Mutating a minibinder against an Acinetobacter apolipoprotein domain protein

The target is the Apolipoprotein A1/A4/E domain protein from Acinetobacter, possibly a single domain of it.

Target sequence: MTTENKLDELKAKAADAKVQGEKALDDLKENVKEKQASGKEALEEKATDLKGKLEDVQHSLQDKFDHLRTEAAHKLDDAKAKAAELKEEAATKLDELKTQATAKLDELKKTATDKLNKLKNHDSAE

Starting binder sequence: SSELEEYEEVLEEIEEYLSIARESLRFARSSGGVSIYIIIRIRNFIRYLEDIRESMKELIEEVAS

Predicted starting complex, target first:
């Protein structure tokens, strides 16, 4: 599993956790409201405060996962581009080496042929 | 590295998320008369956040290696 995939999983889990947390604290707030007839108005205020803090942190967390996801995607694209550059460079160097070897072999073949012909001509002329 | 610091900042925010969720559980338990189903739901929410925290720790270890 890639870093990008793991970040996508964590972002999805965080979004699901947001739904679960919102439901849990909404239910808590409503349950506290049902008890307001008994004079527990401060408890409702505290529940609302906790819900607000939770929402703020969840929002910040989602933004940070989005940022990391984008960074990981850019790094993957950069790595793909670098791999393609290295592959093309290696192919170019291999072609250069083949050309040099072919040229050297042709030069050696010509030299050997010329020497053989020179020896044949020298022996005939004698 | 600057990238690793960003990942660790996310872990710190997950820890803050857990802190607030745990404070909410403590509040629910101390309020008296809060339904056991609501308390269980908050506990399940906390457990889910703990799983996210552990997954993030594993990701940080992979990034650092």
């Amino acid at each position: 599993m890639t870093t990008e995939n793991k970040l996508d999983e964590l972002k999805a889990k965080a979004a699901d956790a947001k739904v679960q947390g919102e439901k849990a604290l909404d239910d808590l707030k409503e349950n506290v409201k049902e008890k307001q007839a008994s004079g527990k108005e401060a408890l409702e205020e505290k529940a609302t405060d906790l819900k607000g803090k939770l929402e703020d942190v969840q929002h910040s967390l989602q933004d940070k996962f989005d940022h990391l996801r984008t960074e990981a995607a850019h790094k993957l694209d950069d790595a793909k581009a670098k791999a393609a550059e290295l592959k093309e460079e290696a192919a170019t160097k291999l072609d250069e080496l083949k050309t040099q070897a072919t040229a050297k072999l042709d030069e050696l073949k010509k030299t050997a042929t010329d020497k053989l012909n020179k020896l044949k001509n020298h022996d005939s002329a004698e | 590295s600057s990238e690793l610091e960003e990942y660790e900042e996310v872990l710190e925010e997950i820890e803050e998320y857990l802190s607030i969720a745990r404070e909410s559980l403590r509040f629910a338990r101390s309020s008296g008369g809060v339904s056991i189903y609501i308390i269980i739901r908050i506990r399940n929410f906390i457990r889910y956040l703990e799983d996210i925290r552990e997954s993030m720790k594993e990701l940080i270890e992979e990034v650092a290696s």

Every structure and outcome here is a computed prediction, and none has been measured in an experiment.

Problem 1. The first round makes Phe45Val in the binder's second helix, where Phe45 rests against the target's Ala17, Gln20, Gly21 and Leu54. Does this variant hold on to the target more tightly?

Solution. Seemingly not; its predicted grip loosens, and the starting design stays. No reliable bound arrangement emerges. Valine may be too short to cover the surface that the ring spans.

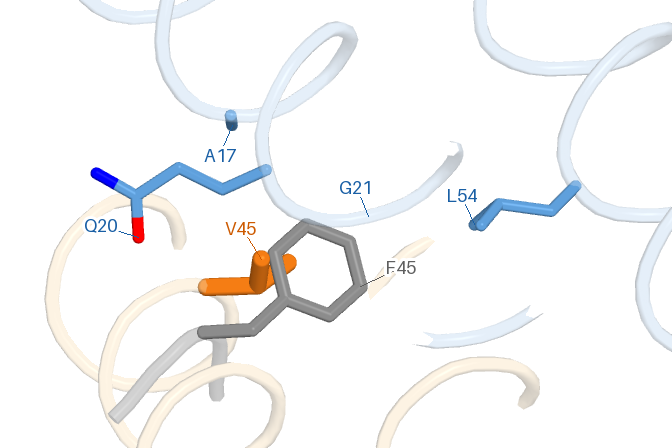
Phe45Val, with the old side chain in gray, the new one in orange and the target's Ala17, Gln20, Gly21 and Leu54 in blue. Here and below, any dashes link polar atoms that lie close in one sampled model; the discussion ignores those that don't recur across predictions.

Problem 2. Tyr7, in the binder's first helix, touches the target's Leu7 and Leu68. Does Tyr7Val weaken or strengthen the association?

Solution. It is predicted to weaken it, so Tyr7 stays. The variant's placement is uncertain, but valine probably falls short of the leucine surface that tyrosine reaches.

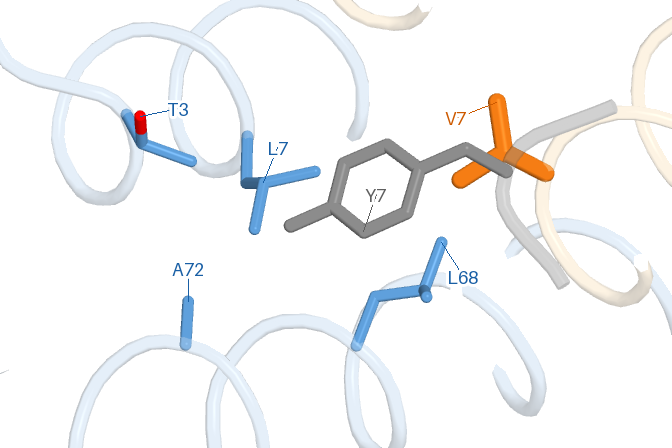
Tyr7Val beside the target's Thr3, Leu7, Leu68 and Ala72.

Problem 3. The binder's Tyr17, in the first helix, lies against the target's Leu54, Val57, Gln58 and Leu61 and hydrogen bonds to Gln58. Would Tyr17His be a gain or a loss for binding?

Solution. A predicted loss, and the mutation is dropped. The new contacts cannot be assigned with confidence. Smaller and more polar, histidine plausibly suits this mostly hydrophobic patch less well.

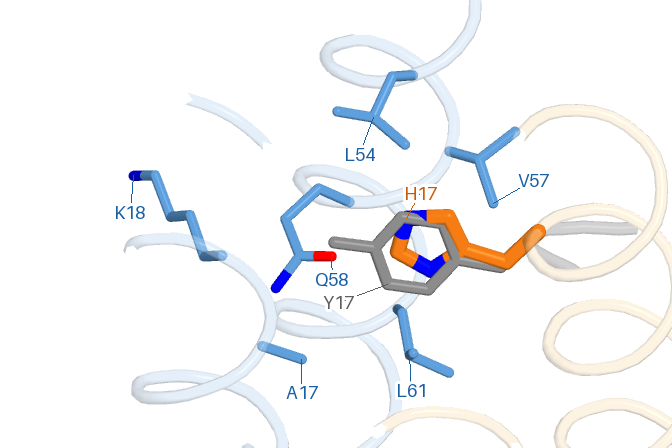
Tyr17His among target residues including Leu54, Val57, Gln58 and Leu61.

Problem 4. Asn44, in the binder's second helix, only grazes the target's Gln20. Does the Asn44His variant hold on more tightly?

Solution. Seemingly not; its modelled grip stays similar, and Asn44 is retained. Histidine also just brushes Gln20, which suggests that this position contributes little.

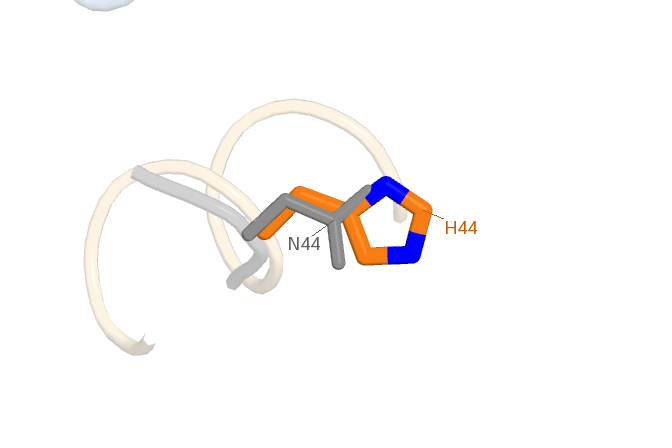
Asn44His, with no target residue near enough to be drawn.

Problem 5. The binder's Arg41, in the second helix, forms a salt bridge with the target's Asp27 and contacts its Ala24 and like-charged Lys23. Does Arg41Phe weaken or strengthen the association?

Solution. It weakens the predicted association and is set aside. There is no dependable picture of this complex. Phenylalanine cannot form a salt bridge, which probably costs more than is gained by easing repulsion from Lys23.

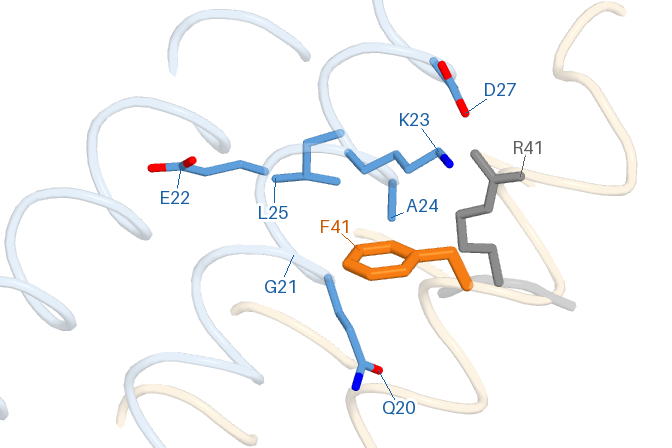
Arg41Phe laid onto the earlier design's pose, near the target's Lys23, Ala24 and Asp27.

Problem 6. Ile38, in the binder's second helix, sits against the target's Asp27, Leu28 and Asn31. Would Ile38Trp be a gain or a loss?

Solution. A computed loss, so the starting design stands. How the variant docks is unclear, but tryptophan may be too bulky for this partly polar spot.

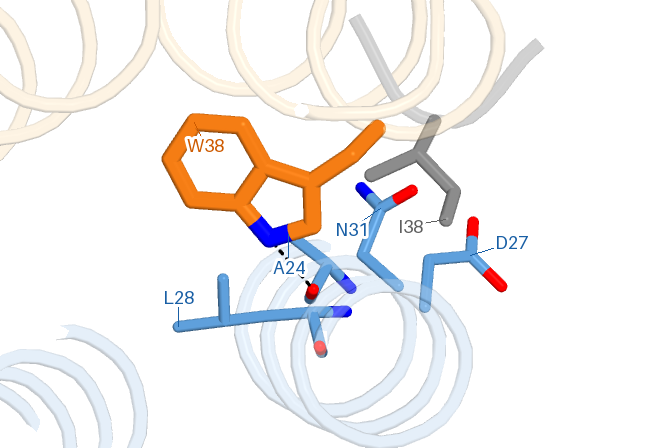
Ile38Trp with the target's Ala24, Asp27, Leu28 and Asn31.

Problem 7. Phe27, in the binder's first helix, nestles among the target's Leu28, Val32, Leu43, Lys46, Ala47 and Leu50. Does the Phe27Glu variant hold on more tightly?

Solution. Seemingly not; its predicted grip loosens, and Phe27 stays. The variant finds no convincing position on the target. Burying a charge among mostly hydrophobic side chains is likely costly, even with Lys46 nearby.

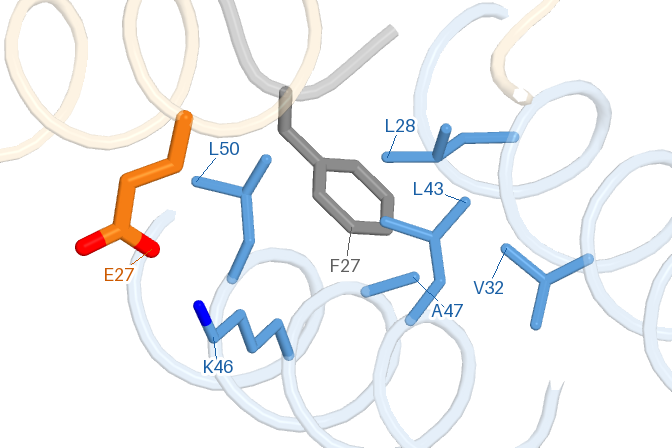
Phe27Glu amid the target's Leu28, Val32, Leu43, Lys46, Ala47 and Leu50.

Problem 8. Phe27Tyr keeps the binder's ring and adds a hydroxyl, at the position facing that same hydrophobic pocket. Does it weaken or strengthen the association?

Solution. It weakens it in the prediction and is discarded. With the bound geometry unresolved, one can only infer that the hydroxyl lacks room or a hydrogen bonding partner.

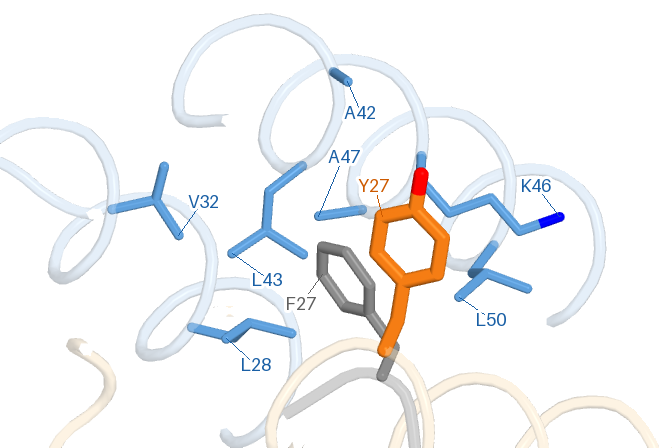
Phe27Tyr amid target residues including Leu28, Val32, Ala42, Leu43 and Leu50.

Problem 9. Tyr7Trp enlarges the binder ring that meets the target's Leu7 and Leu68. Would it be a gain or a loss?

Solution. A predicted loss, leaving Tyr7 in place. No trustworthy contacts are available. Since valine also does worse, the site seems to depend on shape as well as hydrophobicity.

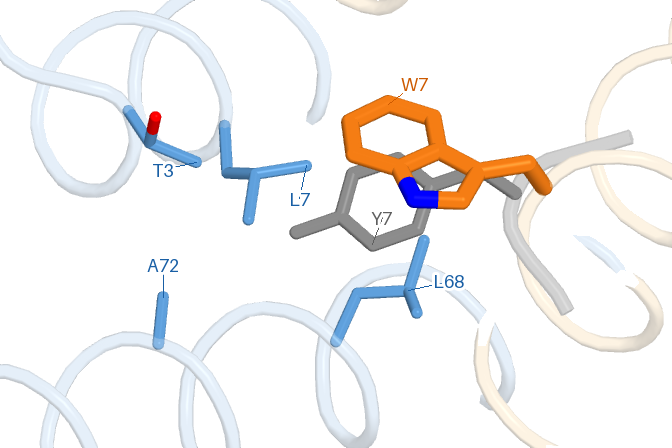
Tyr7Trp laid onto the earlier design's pose, beside the target's Thr3, Leu7, Leu68 and Ala72.

Problem 10. Glu23, in the binder's first helix, makes a salt bridge with the target's Lys46 and leans on its Leu50. Does the Glu23Asp variant hold on more tightly?

Solution. Seemingly not; its computed grip loosens, so Glu23 remains. The docking is uncertain. Aspartate keeps the charge but is one carbon shorter, and may reach both partners less easily.

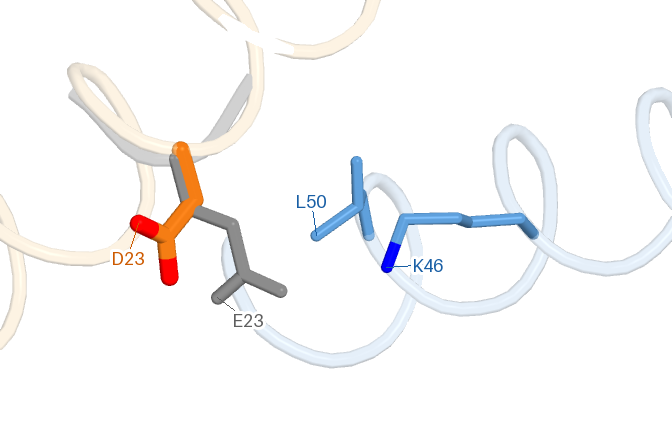
Glu23Asp next to the target's Lys46 and Leu50.

Problem 11. Phe45His puts a polar ring where the binder's phenylalanine meets the target's Ala17, Gln20, Gly21 and Leu54. Does it weaken or strengthen the association?

Solution. It greatly strengthens the predicted association, and this becomes the best design so far. His45 gives up Leu54, keeps the other contacts, and hydrogen bonds to Gln20 through both side chain and backbone. The binder's Glu13 also gains packing against the target's Val57, Ser60 and Leu61. Histidine probably preserves the flat cover that valine lacks while giving Gln20 a polar partner.

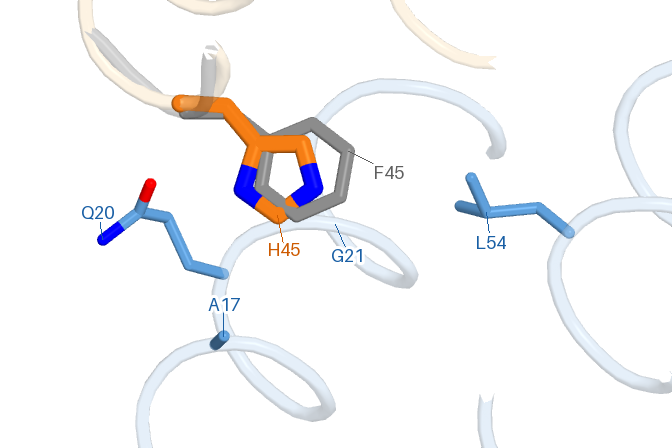
Phe45His with the target's Ala17, Gln20, Gly21 and Leu54.

Problem 12. With His45 carried forward, the next round makes Ile20Leu in the binder's first helix, where isoleucine touches the target's Lys53, Leu54 and Val57. Would this be a gain or a loss?

Solution. A modelled loss, so Ile20 stays. Leucine touches the same residues, while the binder's Glu13 loses its packing against the target's Ser60. So small a difference in contacts does not clearly explain the result.

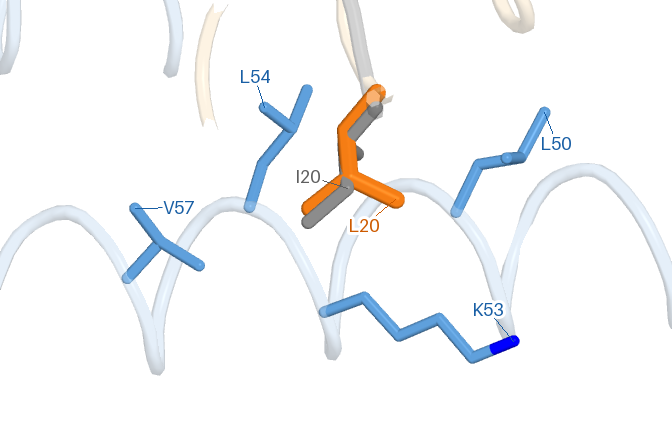
Ile20Leu against the target's Leu50, Lys53, Leu54 and Val57.

Problem 13. Glu16, in the binder's first helix, rests on the target's Val57. Does the Glu16Tyr variant hold on more tightly?

Solution. Seemingly not; its predicted grip stays similar, and Glu16 is kept. Tyrosine also meets only Val57, and the binder's Glu13 again loses its packing with the target's Ser60. The ring apparently finds little extra surface to cover.

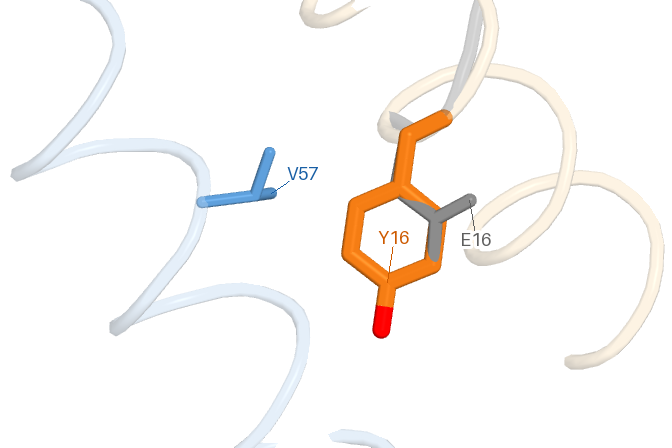
Glu16Tyr beside the target's Val57.

Problem 14. Ile38Thr places a smaller, polar side chain where the binder's isoleucine contacts the target's Asp27, Leu28 and Asn31. Does it weaken or strengthen the association?

Solution. It is predicted to strengthen it, and Thr38 joins His45 in the best design so far. Threonine still touches Asp27 and Leu28 and now hydrogen bonds to Asn31. Nearby, the binder's Val34 gains contact with Asn31, and the backbones of its Ser31 and Gly32 hydrogen bond to the target's Lys35. The binder's Ala28 loses touch with the target's Leu28, and His45 loses its backbone bond to the target's Gln20. A compact polar residue probably suits Asn31 and lets the neighbouring binder loop settle closer.

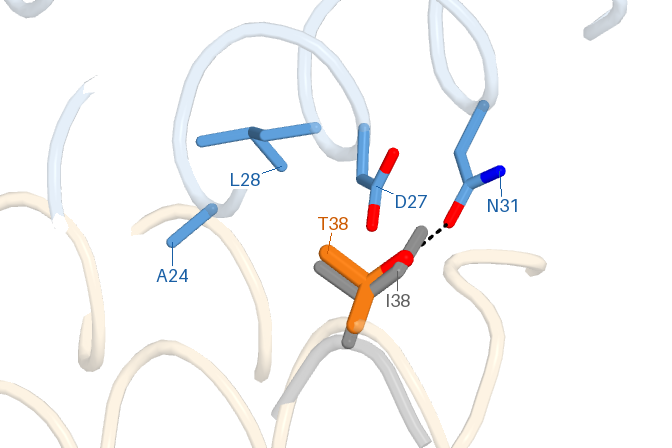
Ile38Thr with the target's Ala24, Asp27, Leu28 and Asn31.

Problem 15. The binder's His45 now lies over the target's Ala17, Gln20 and Gly21. Would His45Asn be a gain or a loss?

Solution. A predicted loss, so His45 remains. Asparagine touches Gln20 and hydrogen bonds to the backbone of Ala17, but no longer packs against Ala17 or Gly21. The binder's Ile42 and Leu49 gain contacts with the target's Leu25 and Ala17, respectively. These seem not to make up for the missing ring.

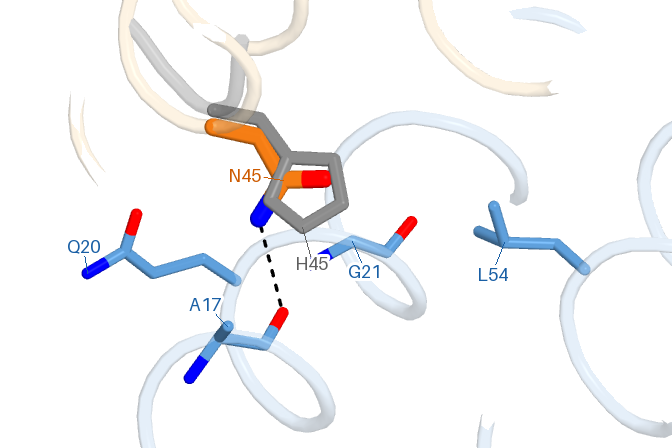
His45Asn with the target's Ala17, Gln20, Gly21 and Leu54.

Problem 16. In the best design so far, the binder's Tyr7 touches the target's Leu68. Does the Tyr7Ser variant hold on more tightly?

Solution. Seemingly not; its predicted grip loosens sharply, and Tyr7 stays. The variant cannot be placed reliably. Small, polar serine presumably leaves Leu68 uncovered.

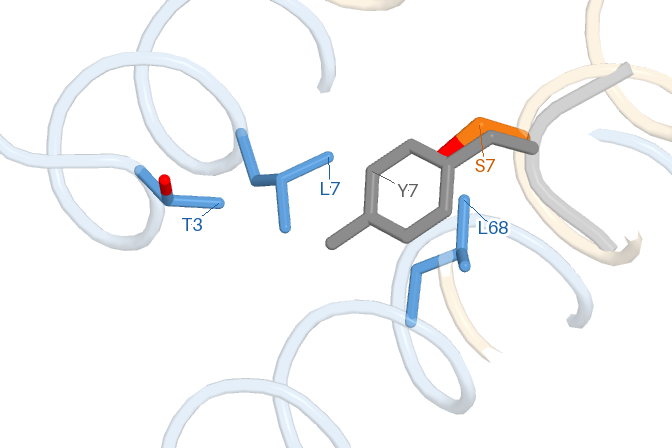
Tyr7Ser near the target's Thr3, Leu7 and Leu68.

Problem 17. Glu6, in the binder's first helix, sits near the like charge of the target's Glu71. Does the charge reversal Glu6Lys weaken or strengthen the association?

Solution. It does neither in the prediction and is not adopted. Lysine only skims the target's Leu68 and forms no salt bridge with Glu71. Charge may matter little at this edge of the interface.

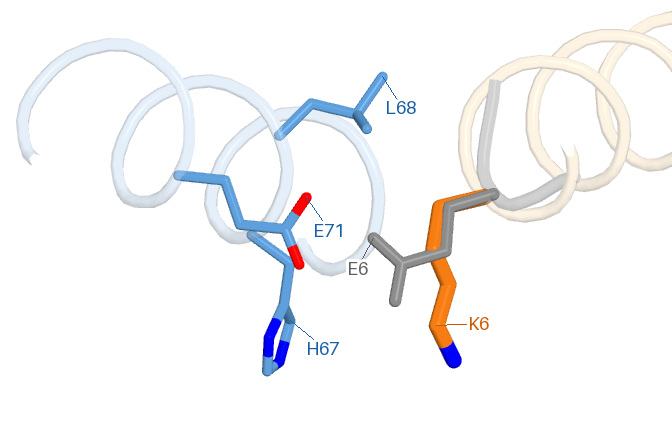
Glu6Lys near the target's His67, Leu68 and Glu71.

Problem 18. Val34, in the loop between the binder's helices, touches the target's Leu28 and Asn31. Would Val34Ile be a gain or a loss?

Solution. A predicted gain, and the mutation is kept. Isoleucine has the same partners, so the contacts alone do not explain it. Its extra carbon may fill the space more snugly.

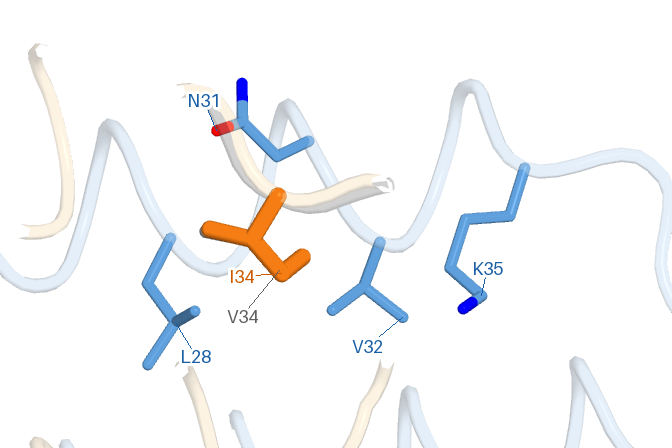
Val34Ile with the target's Leu28, Asn31, Val32 and Lys35.

The best design overall carries Val34Ile, Ile38Thr and Phe45His. It is predicted to bind far better than the start, and its interface is modelled with confidence.

Final binder sequence: SSELEEYEEVLEEIEEYLSIARESLRFARSSGGISIYTIIRIRNHIRYLEDIRESMKELIEEVAS

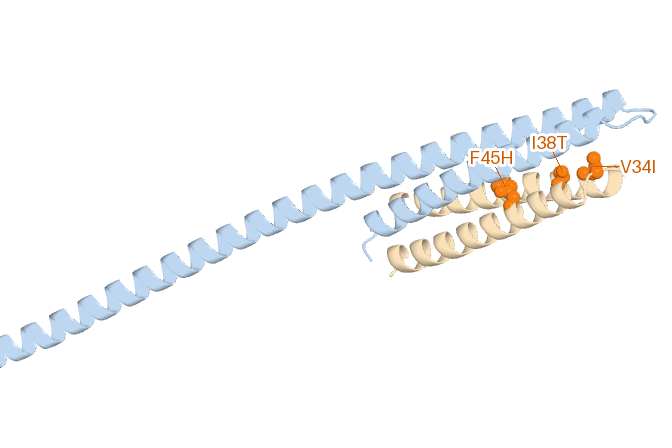
The whole final complex, with the target pale blue, the binder pale orange and the side chains changed by Val34Ile, Ile38Thr and Phe45His as orange spheres.

Against this target, the predictions favor a first helix with closely fitted nonpolar and aromatic side chains: Tyr7 on the target's Leu68, Tyr17 and Ile20 along its Leu54 and Val57, and Phe27 in the pocket lined by its Leu28, Leu43 and Leu50. They also favor long charged side chains at binder positions 23 and 41, with glutamate reaching the target's Lys46 and arginine its Asp27. In the binder's loop and second helix, they prefer isoleucine at 34 and residues that both pack and hydrogen bond: threonine at 38 for the target's Asn31, and histidine at 45 for its Gln20.

The mutations tried at binder positions 6, 16 and 44 make little predicted difference. The predictions argue against losing the ring at 45, adding bulk at 38, putting polar groups at 27, shrinking or enlarging Tyr7, and trading Arg41 for phenylalanine. They also disfavor even the mild-looking swaps Tyr17His, Ile20Leu and Glu23Asp.